Mutating a nanobody against a carboxypeptidase-like regulatory domain

The target is a carboxypeptidase-like regulatory domain-containing protein from Streptomycetaceae, possibly just one domain of it.

Target sequence: MHVNPPKHWGKYAGTVLGADDAGGTAPLAGATVRLDAKTSSHTLTTAEDGTFALWLDARDAPLTVTVTKDGYQPATAKVKIEKGETTIGDFTLKKAP

Starting nanobody, numbered sequentially along the chain: EVQLVESGGGLVEAGGSLRLSCVASGLTSDIQRMAWFRQVPGQEREFVSHIRVSGGSTYYADSVKGRFTISRDNAKNAMYLQMNELKPDDTAVYYCAADKYQPGRSIRASNYDFWGQGTQVTVSS

Co-folded model of the target and the binder:
């Protein structure tokens, strides 16, 4: 695929997995990925394979990333985005007690 | 020392399949990501796919998603790339790489500390 984003933009992408109590993992569809940047906020929903992706202005980094799903403990990360790069945000959510 | 050895490359007709293997030795516990890259002479190494050692999450370049499947066998310290529906544009030297994962690291080749010597894949029409 040939994509020409704005010059200052980078891609943030990754996969969300859900962990079970037996140590297994599986893709977690329908999880919410909230990206809070310096001047903007974005909300994504993971696909059937647990993936998400967004192109965004790297100058608006760092991002605070919050991943949630009903029945799972939330996860958060602080992420720097660089222009012209794909930055990976892989998360494994543990089930809520 | 970490050593990565690729195998399984070869000549295949367009539309065909190949399975690449990467056998690792000397992996330390802080190495948490393995990947496949490919390179055509005169071009930079191109990210193909990665897999997390722990948890097994995967990510694919758009150009191969749906056609290639990365997998790992923890008992053998091996990583595989099943390549289906091969196209002439997939022709390249394929490299296995390993990296200490940190949240927010990119797919950029310069983040990877350990590399194999490569295996040639040639796809003919």

All structures and binding effects here are computational predictions, with no experimental measurements behind them.

On this prediction, Y59N+G104K+R108K would make binding weaker than in the starting nanobody, our reference. In the reference, Tyr59 in CDR2 rests against target Ala13, Thr86 and Ile88. In CDR3, Gly104 makes a backbone hydrogen bond with target Ile88, and Arg108 forms a salt bridge with target Glu85. The mutant cannot be placed reliably, though losing the broad aromatic ring is a plausible cost.

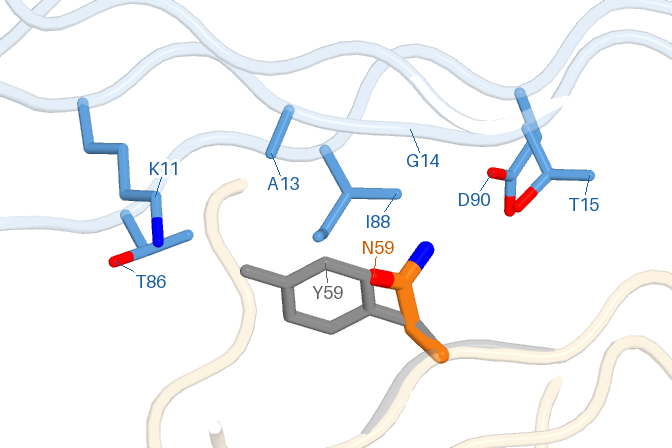
Y59N overlaid on the reference pose near target Ala13, Thr86 and Ile88, with the old side chain gray, the new one orange and target residues blue. These views use one predicted model apiece and draw its polar contacts as dashes; the description keeps to bonds found in a majority of the models.

When H50T+S106T+I107R is applied, the predicted contact with the target should weaken. Binder His50 and Ile107 normally flank target Ile88, Ile107 also pairs its backbone with target Thr86, and Ser106 hydrogen bonds to target Glu85. No dependable pose emerges, perhaps because a charged arginine suits that hydrophobic contact poorly.

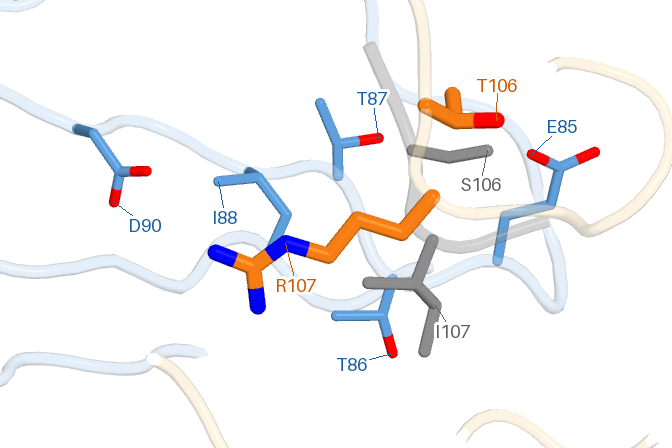
I107R and S106T overlaid on the reference pose beside target Glu85, Thr86 and Ile88.

R33Y+Y101D+S106H is expected to weaken the complex. Binder Arg33 and Tyr101 only graze target Ile88, and Tyr101 also lies near target Asp90. The mutant's pose is uncertain. Aspartate could be repelled by Asp90, and histidine may be too large for Ser106's place beside target Glu85.

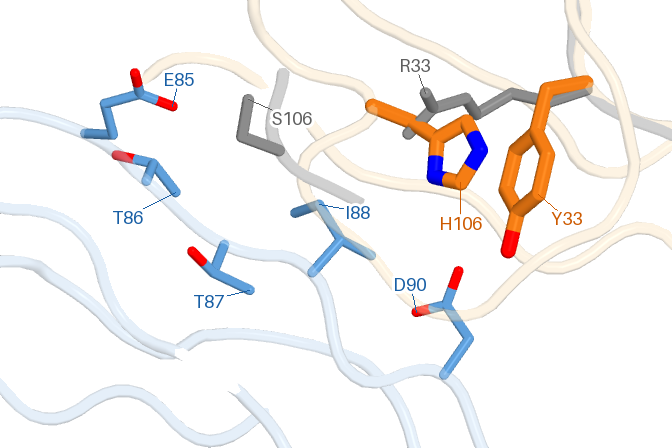
S106H and R33Y overlaid on the reference pose near target Glu85 and Ile88.

For the binder carrying R105P+R108N, the modelled association is disfavored relative to the reference. Binder Arg105 shares a backbone hydrogen bond with target Ile88, and proline would constrain that backbone and remove its NH. Neutral Asn108 cannot keep the salt bridge to target Glu85. With no trustworthy pose, both explanations are inferences.

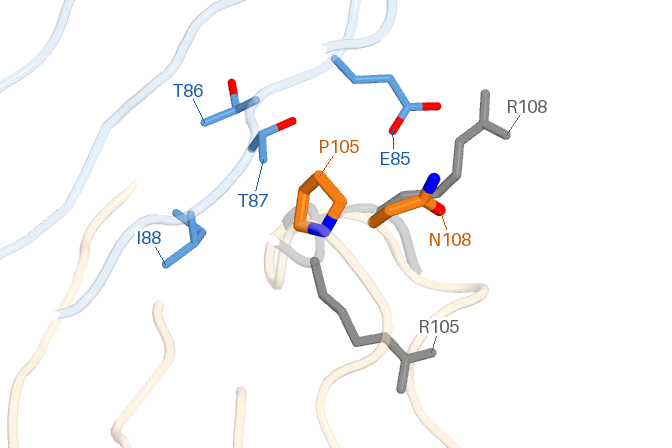
R105P and R108N overlaid on the reference pose along target Glu85 to Ile88.

S57K+R105S is predicted to render the binder less potent. Ser57 in CDR2 nestles against target Thr15 and Leu17 and hydrogen bonds to target Asp90. Lysine offers a complementary charge but may be too long, while Ser105 could in principle keep its backbone bond. The model settles on no clear arrangement.

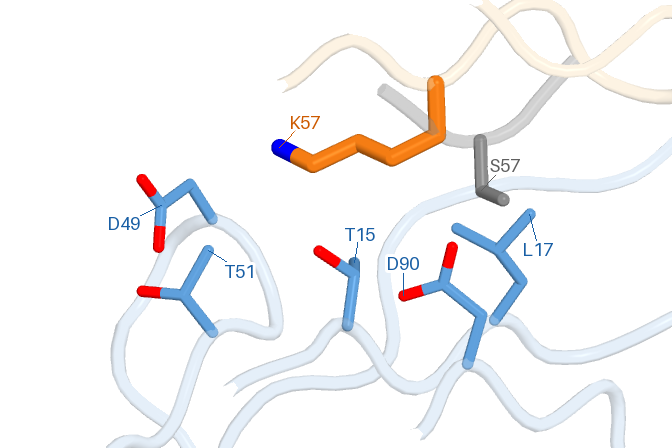
S57K near target Thr15, Leu17 and Asp90.

On this prediction, Y101L+S106R would make binding weaker. Binder Tyr101 has only marginal contacts to lose, whereas Ser106 bonds directly to target Glu85. The mutant has no reliable pose, so a positive charge next to that glutamate is apparently not enough.

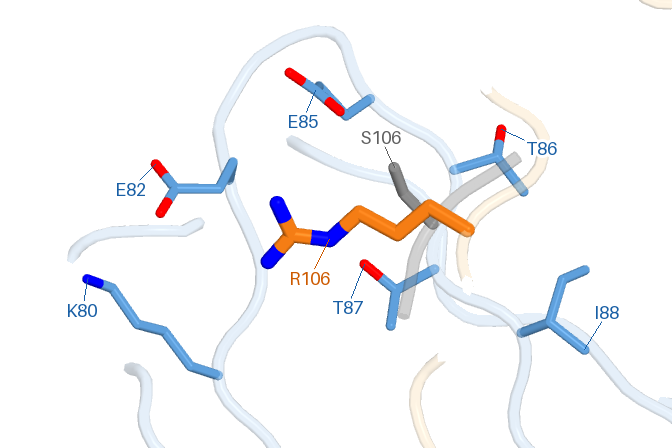
S106R near target Glu82 and Glu85.

When S57R+Y59Q is applied, the computed contact should weaken. This puts another long cation where binder Ser57 meets target Thr15, and removes the ring that covers target Ala13 and Ile88. Either could explain why the placement becomes doubtful. The starting nanobody remains the reference.

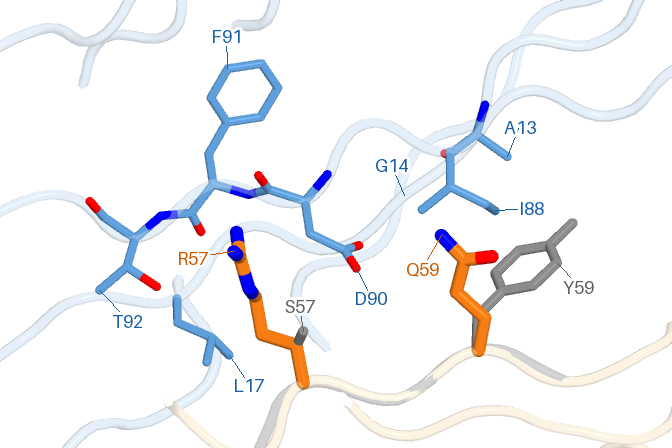
Y59Q and S57R overlaid on the reference pose near target Ala13, Leu17, Ile88 and Asp90.

G55N+S57T+Y101H is expected to strengthen the complex, and this mutant becomes the reference. In CDR2, Asn55 trades glycine's backbone bond to target Thr25 for contact with target Leu17. Thr57 still touches target Thr15 but drops the bond to Asp90. Binder His101 makes no lasting contact, and Thr58 loses its backbone bond to target Thr15. These mostly subtractive changes do not explain the gain.

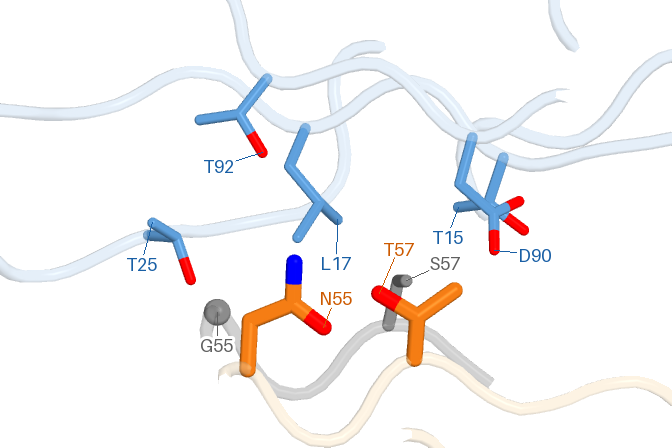
S57T and G55N beside target Thr15, Leu17 and Thr25.

For the binder carrying Y59H+S106I, the predicted association is strongly disfavored. In this reference, Tyr59 adds a hydrogen bond to target Lys11 to its usual packing. Histidine has less reach, and isoleucine lacks the hydroxyl that Ser106 offers target Glu85. Both are plausible reasons why no convincing pose is found.

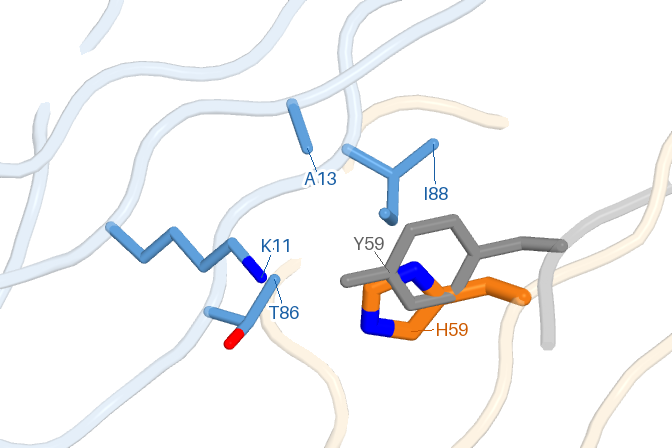
Y59H near target Lys11, Ala13, Thr86 and Ile88.

N55T+H101Y may render the binder more potent in the model, and both mutations carry forward. Binder Thr55 lies against target Leu17 much as asparagine did. The restored Tyr101 now contacts target Ile88 and hydrogen bonds to its backbone, which histidine did not. That is the visible gain, although the two mutations are not tested separately.

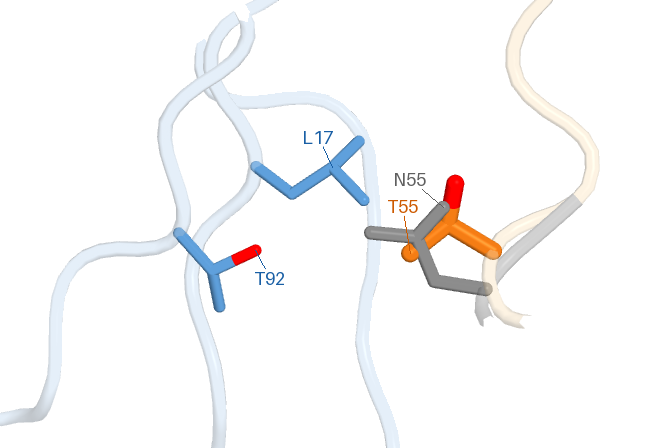
N55T beside target Leu17 and Thr92.

On this prediction, T57N+G104S would make binding much stronger, so this is the new reference. Binder Thr57 merely leaned on target Thr15 and Leu17. Asn57 hydrogen bonds to the backbones of target Thr15 and Phe91 and the side chains of Thr15 and Thr92, while touching Leu17 and Asp90. A short amide that both donates and accepts seems well suited to these polar strands. Binder Ser104 swaps glycine's bond to target Ile88 for one to the backbone of target Lys80.

The surroundings shift too. Binder His50 and Arg52 engage target Asp90, and Thr58 regains its backbone bond to target Thr15. In exchange, binder Thr55 eases off target Leu17, Tyr59 leaves target Thr86, and framework Asp62 loses its salt bridge to target Lys11.

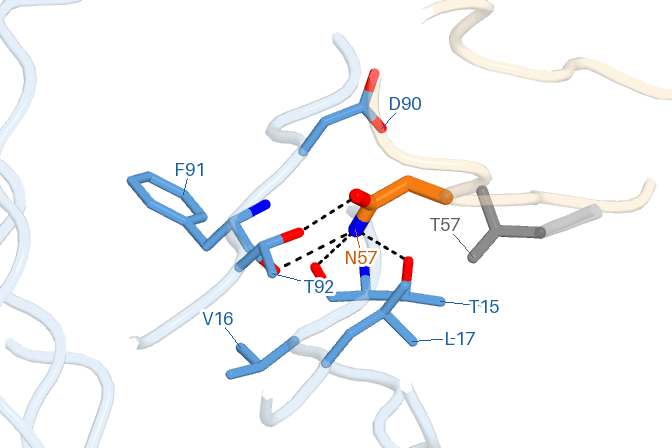
T57N among target Thr15, Leu17, Asp90, Phe91 and Thr92.

When Y59V+Y101H+P103R is applied, the modelled contact should weaken sharply. Binder Tyr101 and Pro103 only skim the target here, but Tyr59 covers target Ala13 and Ile88. The mutant cannot be positioned with confidence. Valine may be too small for that surface, and losing proline may loosen CDR3.

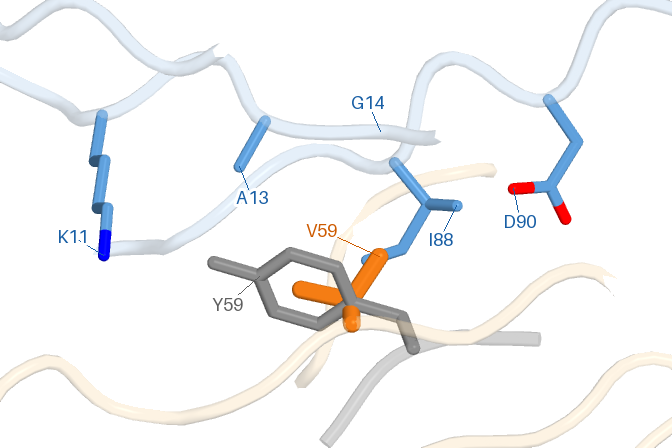
Y59V near target Ala13, Gly14 and Ile88.

T55R+S104D+S106N is expected to weaken the complex considerably. Binder Arg55 stays as peripheral as threonine was. Asp104 gives up the bond to target Lys80 and touches Val79, and Asn106 bonds to target Glu82 in place of Glu85. Binder Asn57 loses target Thr92, and Thr58 loses target Thr15. Some starting contacts return, including the salt bridge from binder Asp62 to target Lys11, but apparently they cannot compensate.

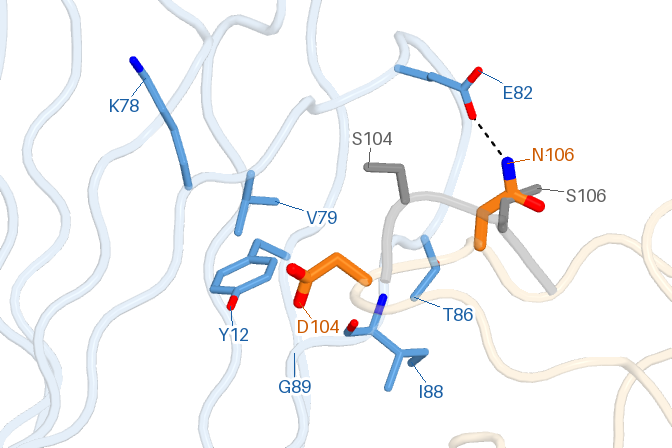
S104D and S106N near target Val79 and Glu82, with the reference binder overlaid on the new pose.

For the binder carrying Q32D+T58V, the computed association is favored, and it takes over as the reference. Position 32 in CDR1 has no consistent target contact either way. Binder Val58 keeps threonine's bond to target Thr15, which needs only the backbone. Binder Tyr101 regains its hydrogen bond to the backbone of target Ile88, so the benefit may be indirect.

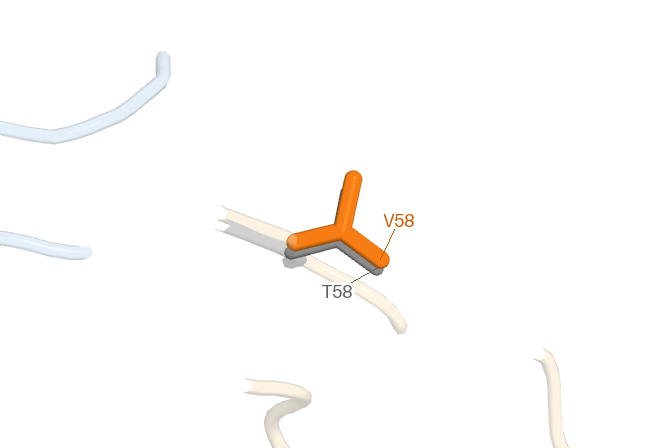
T58V, with no target residue close enough to be drawn.

V58T+Y59W+S104N is predicted to render the binder far less potent. Binder Thr58 keeps the backbone bond, and Trp59 extends tyrosine's footprint to target Thr15 and Thr51. However, Asn104 touches target Lys80 without serine's hydrogen bond, and binder His50 loses its packing against target Asp90. A larger footprint does not guarantee a better fit.

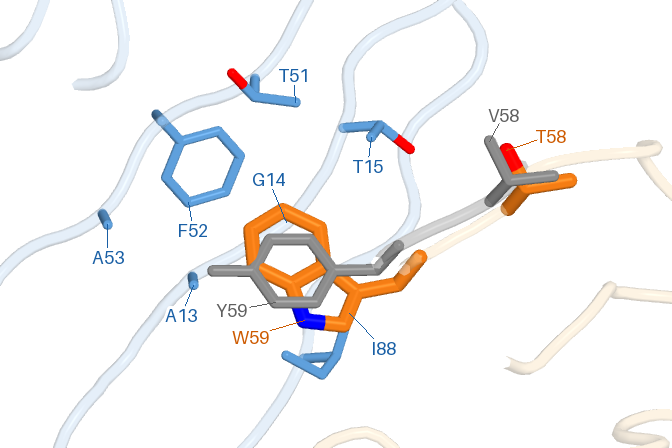
Y59W and V58T near target Ala13, Thr15, Thr51 and Ile88.

On this prediction, T55G+S104G would make binding much weaker. The two binder glycines recover their original backbone bonds to target Thr25 and Ile88, and binder Asp62 again pairs with target Lys11. But the bond to target Lys80 goes, Asn57 loses its bonds to the side chains of target Thr15 and Thr92, and His50 packs less against target Asp90. This suggests that Asn57's network depends on position 55, position 104 or both.

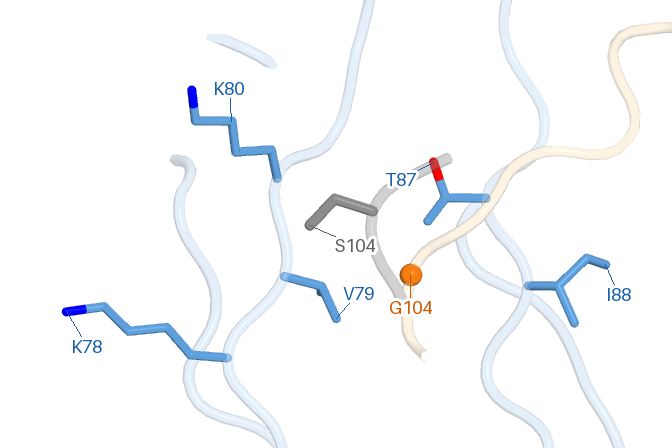
S104G near target Lys80 and Ile88.

When R52T+P103F+R105S is applied, the predicted contact should weaken greatly. Binder Pro103 and Arg105 only brush the target around Thr87, whereas Arg52 forms a salt bridge with target Asp90 that threonine cannot make. That is the most obvious loss, but no firm pose is available to check it.

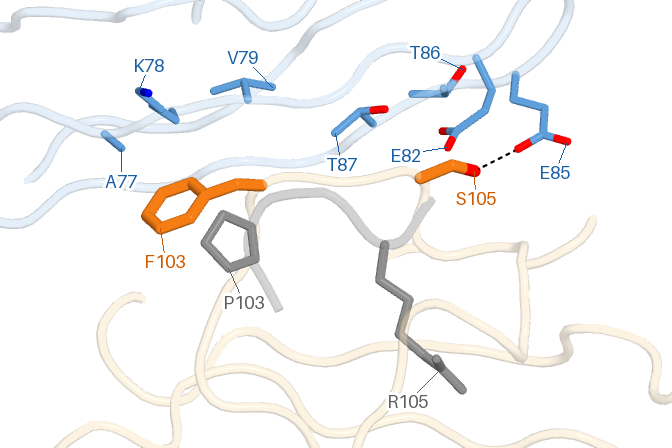
P103F and R105S near target Val79, Glu85 and Thr87.

T55E+Y59E+I107L is expected to weaken the complex severely. Binder Thr55 is peripheral, but Tyr59 and Ile107 both press against target Ile88. Glutamate at 59 would put a charge on that nonpolar patch, and leucine changes the shape beside target Thr86. The binding mode is left unresolved.

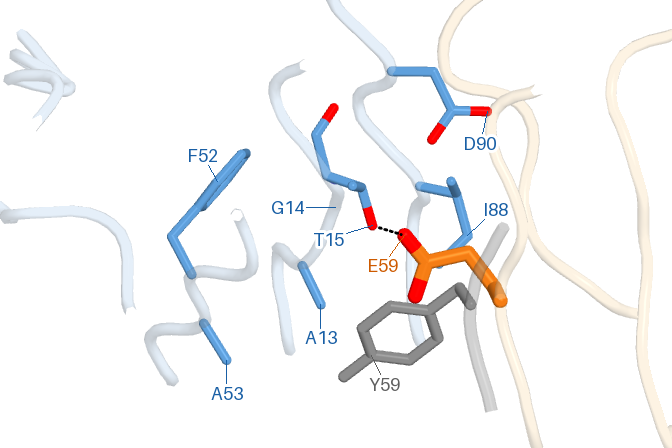
Y59E near target Ala13, Gly14, Ile88 and Asp90.

The best design overall carries Q32D+G55T+S57N+T58V+G104S. It has a confidently modelled interface and is predicted to bind far better than the start.

Final sequence: EVQLVESGGGLVEAGGSLRLSCVASGLTSDIDRMAWFRQVPGQEREFVSHIRVSTGNVYYADSVKGRFTISRDNAKNAMYLQMNELKPDDTAVYYCAADKYQPSRSIRASNYDFWGQGTQVTVSS

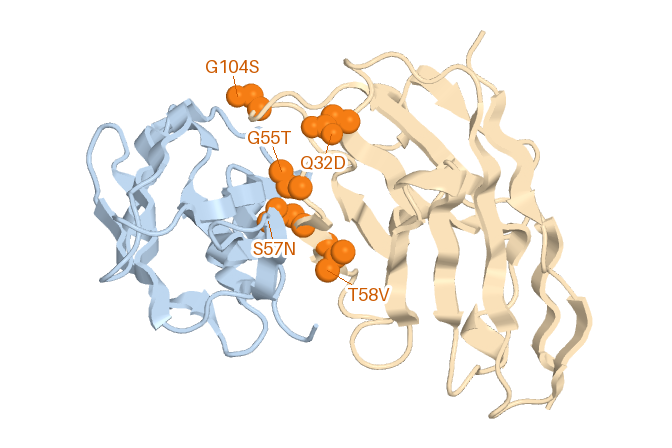
The final complex, with the target pale blue, the binder pale orange and side chains that differ from the start as orange spheres.

The predictions favor a binder that grips the target's strands with CDR2 and CDR3. In CDR2, that means a compact amide at 57 reaching target Thr15, Phe91 and Thr92, His50 and a positive Arg52 at target Asp90, and Tyr59 over target Ala13, Gly14 and Ile88. Val58 bonds through its backbone, and framework Lys65 pairs with target Asp49. In CDR3, they favor small hydroxyl side chains at 104 and 106 for target Lys80 and Glu85, and Tyr101 bonding to the backbone of target Ile88. Hydrophobic Ile107 sits against target Thr86 and Ile88, and Arg108 balances target Glu85.

The predictions disfavor long cations at binder position 57, reverting 55 and 104 together to glycine, and every tested replacement of Tyr59 or Ser106. All these mutations come in combinations, so the preferences at single positions remain inferences.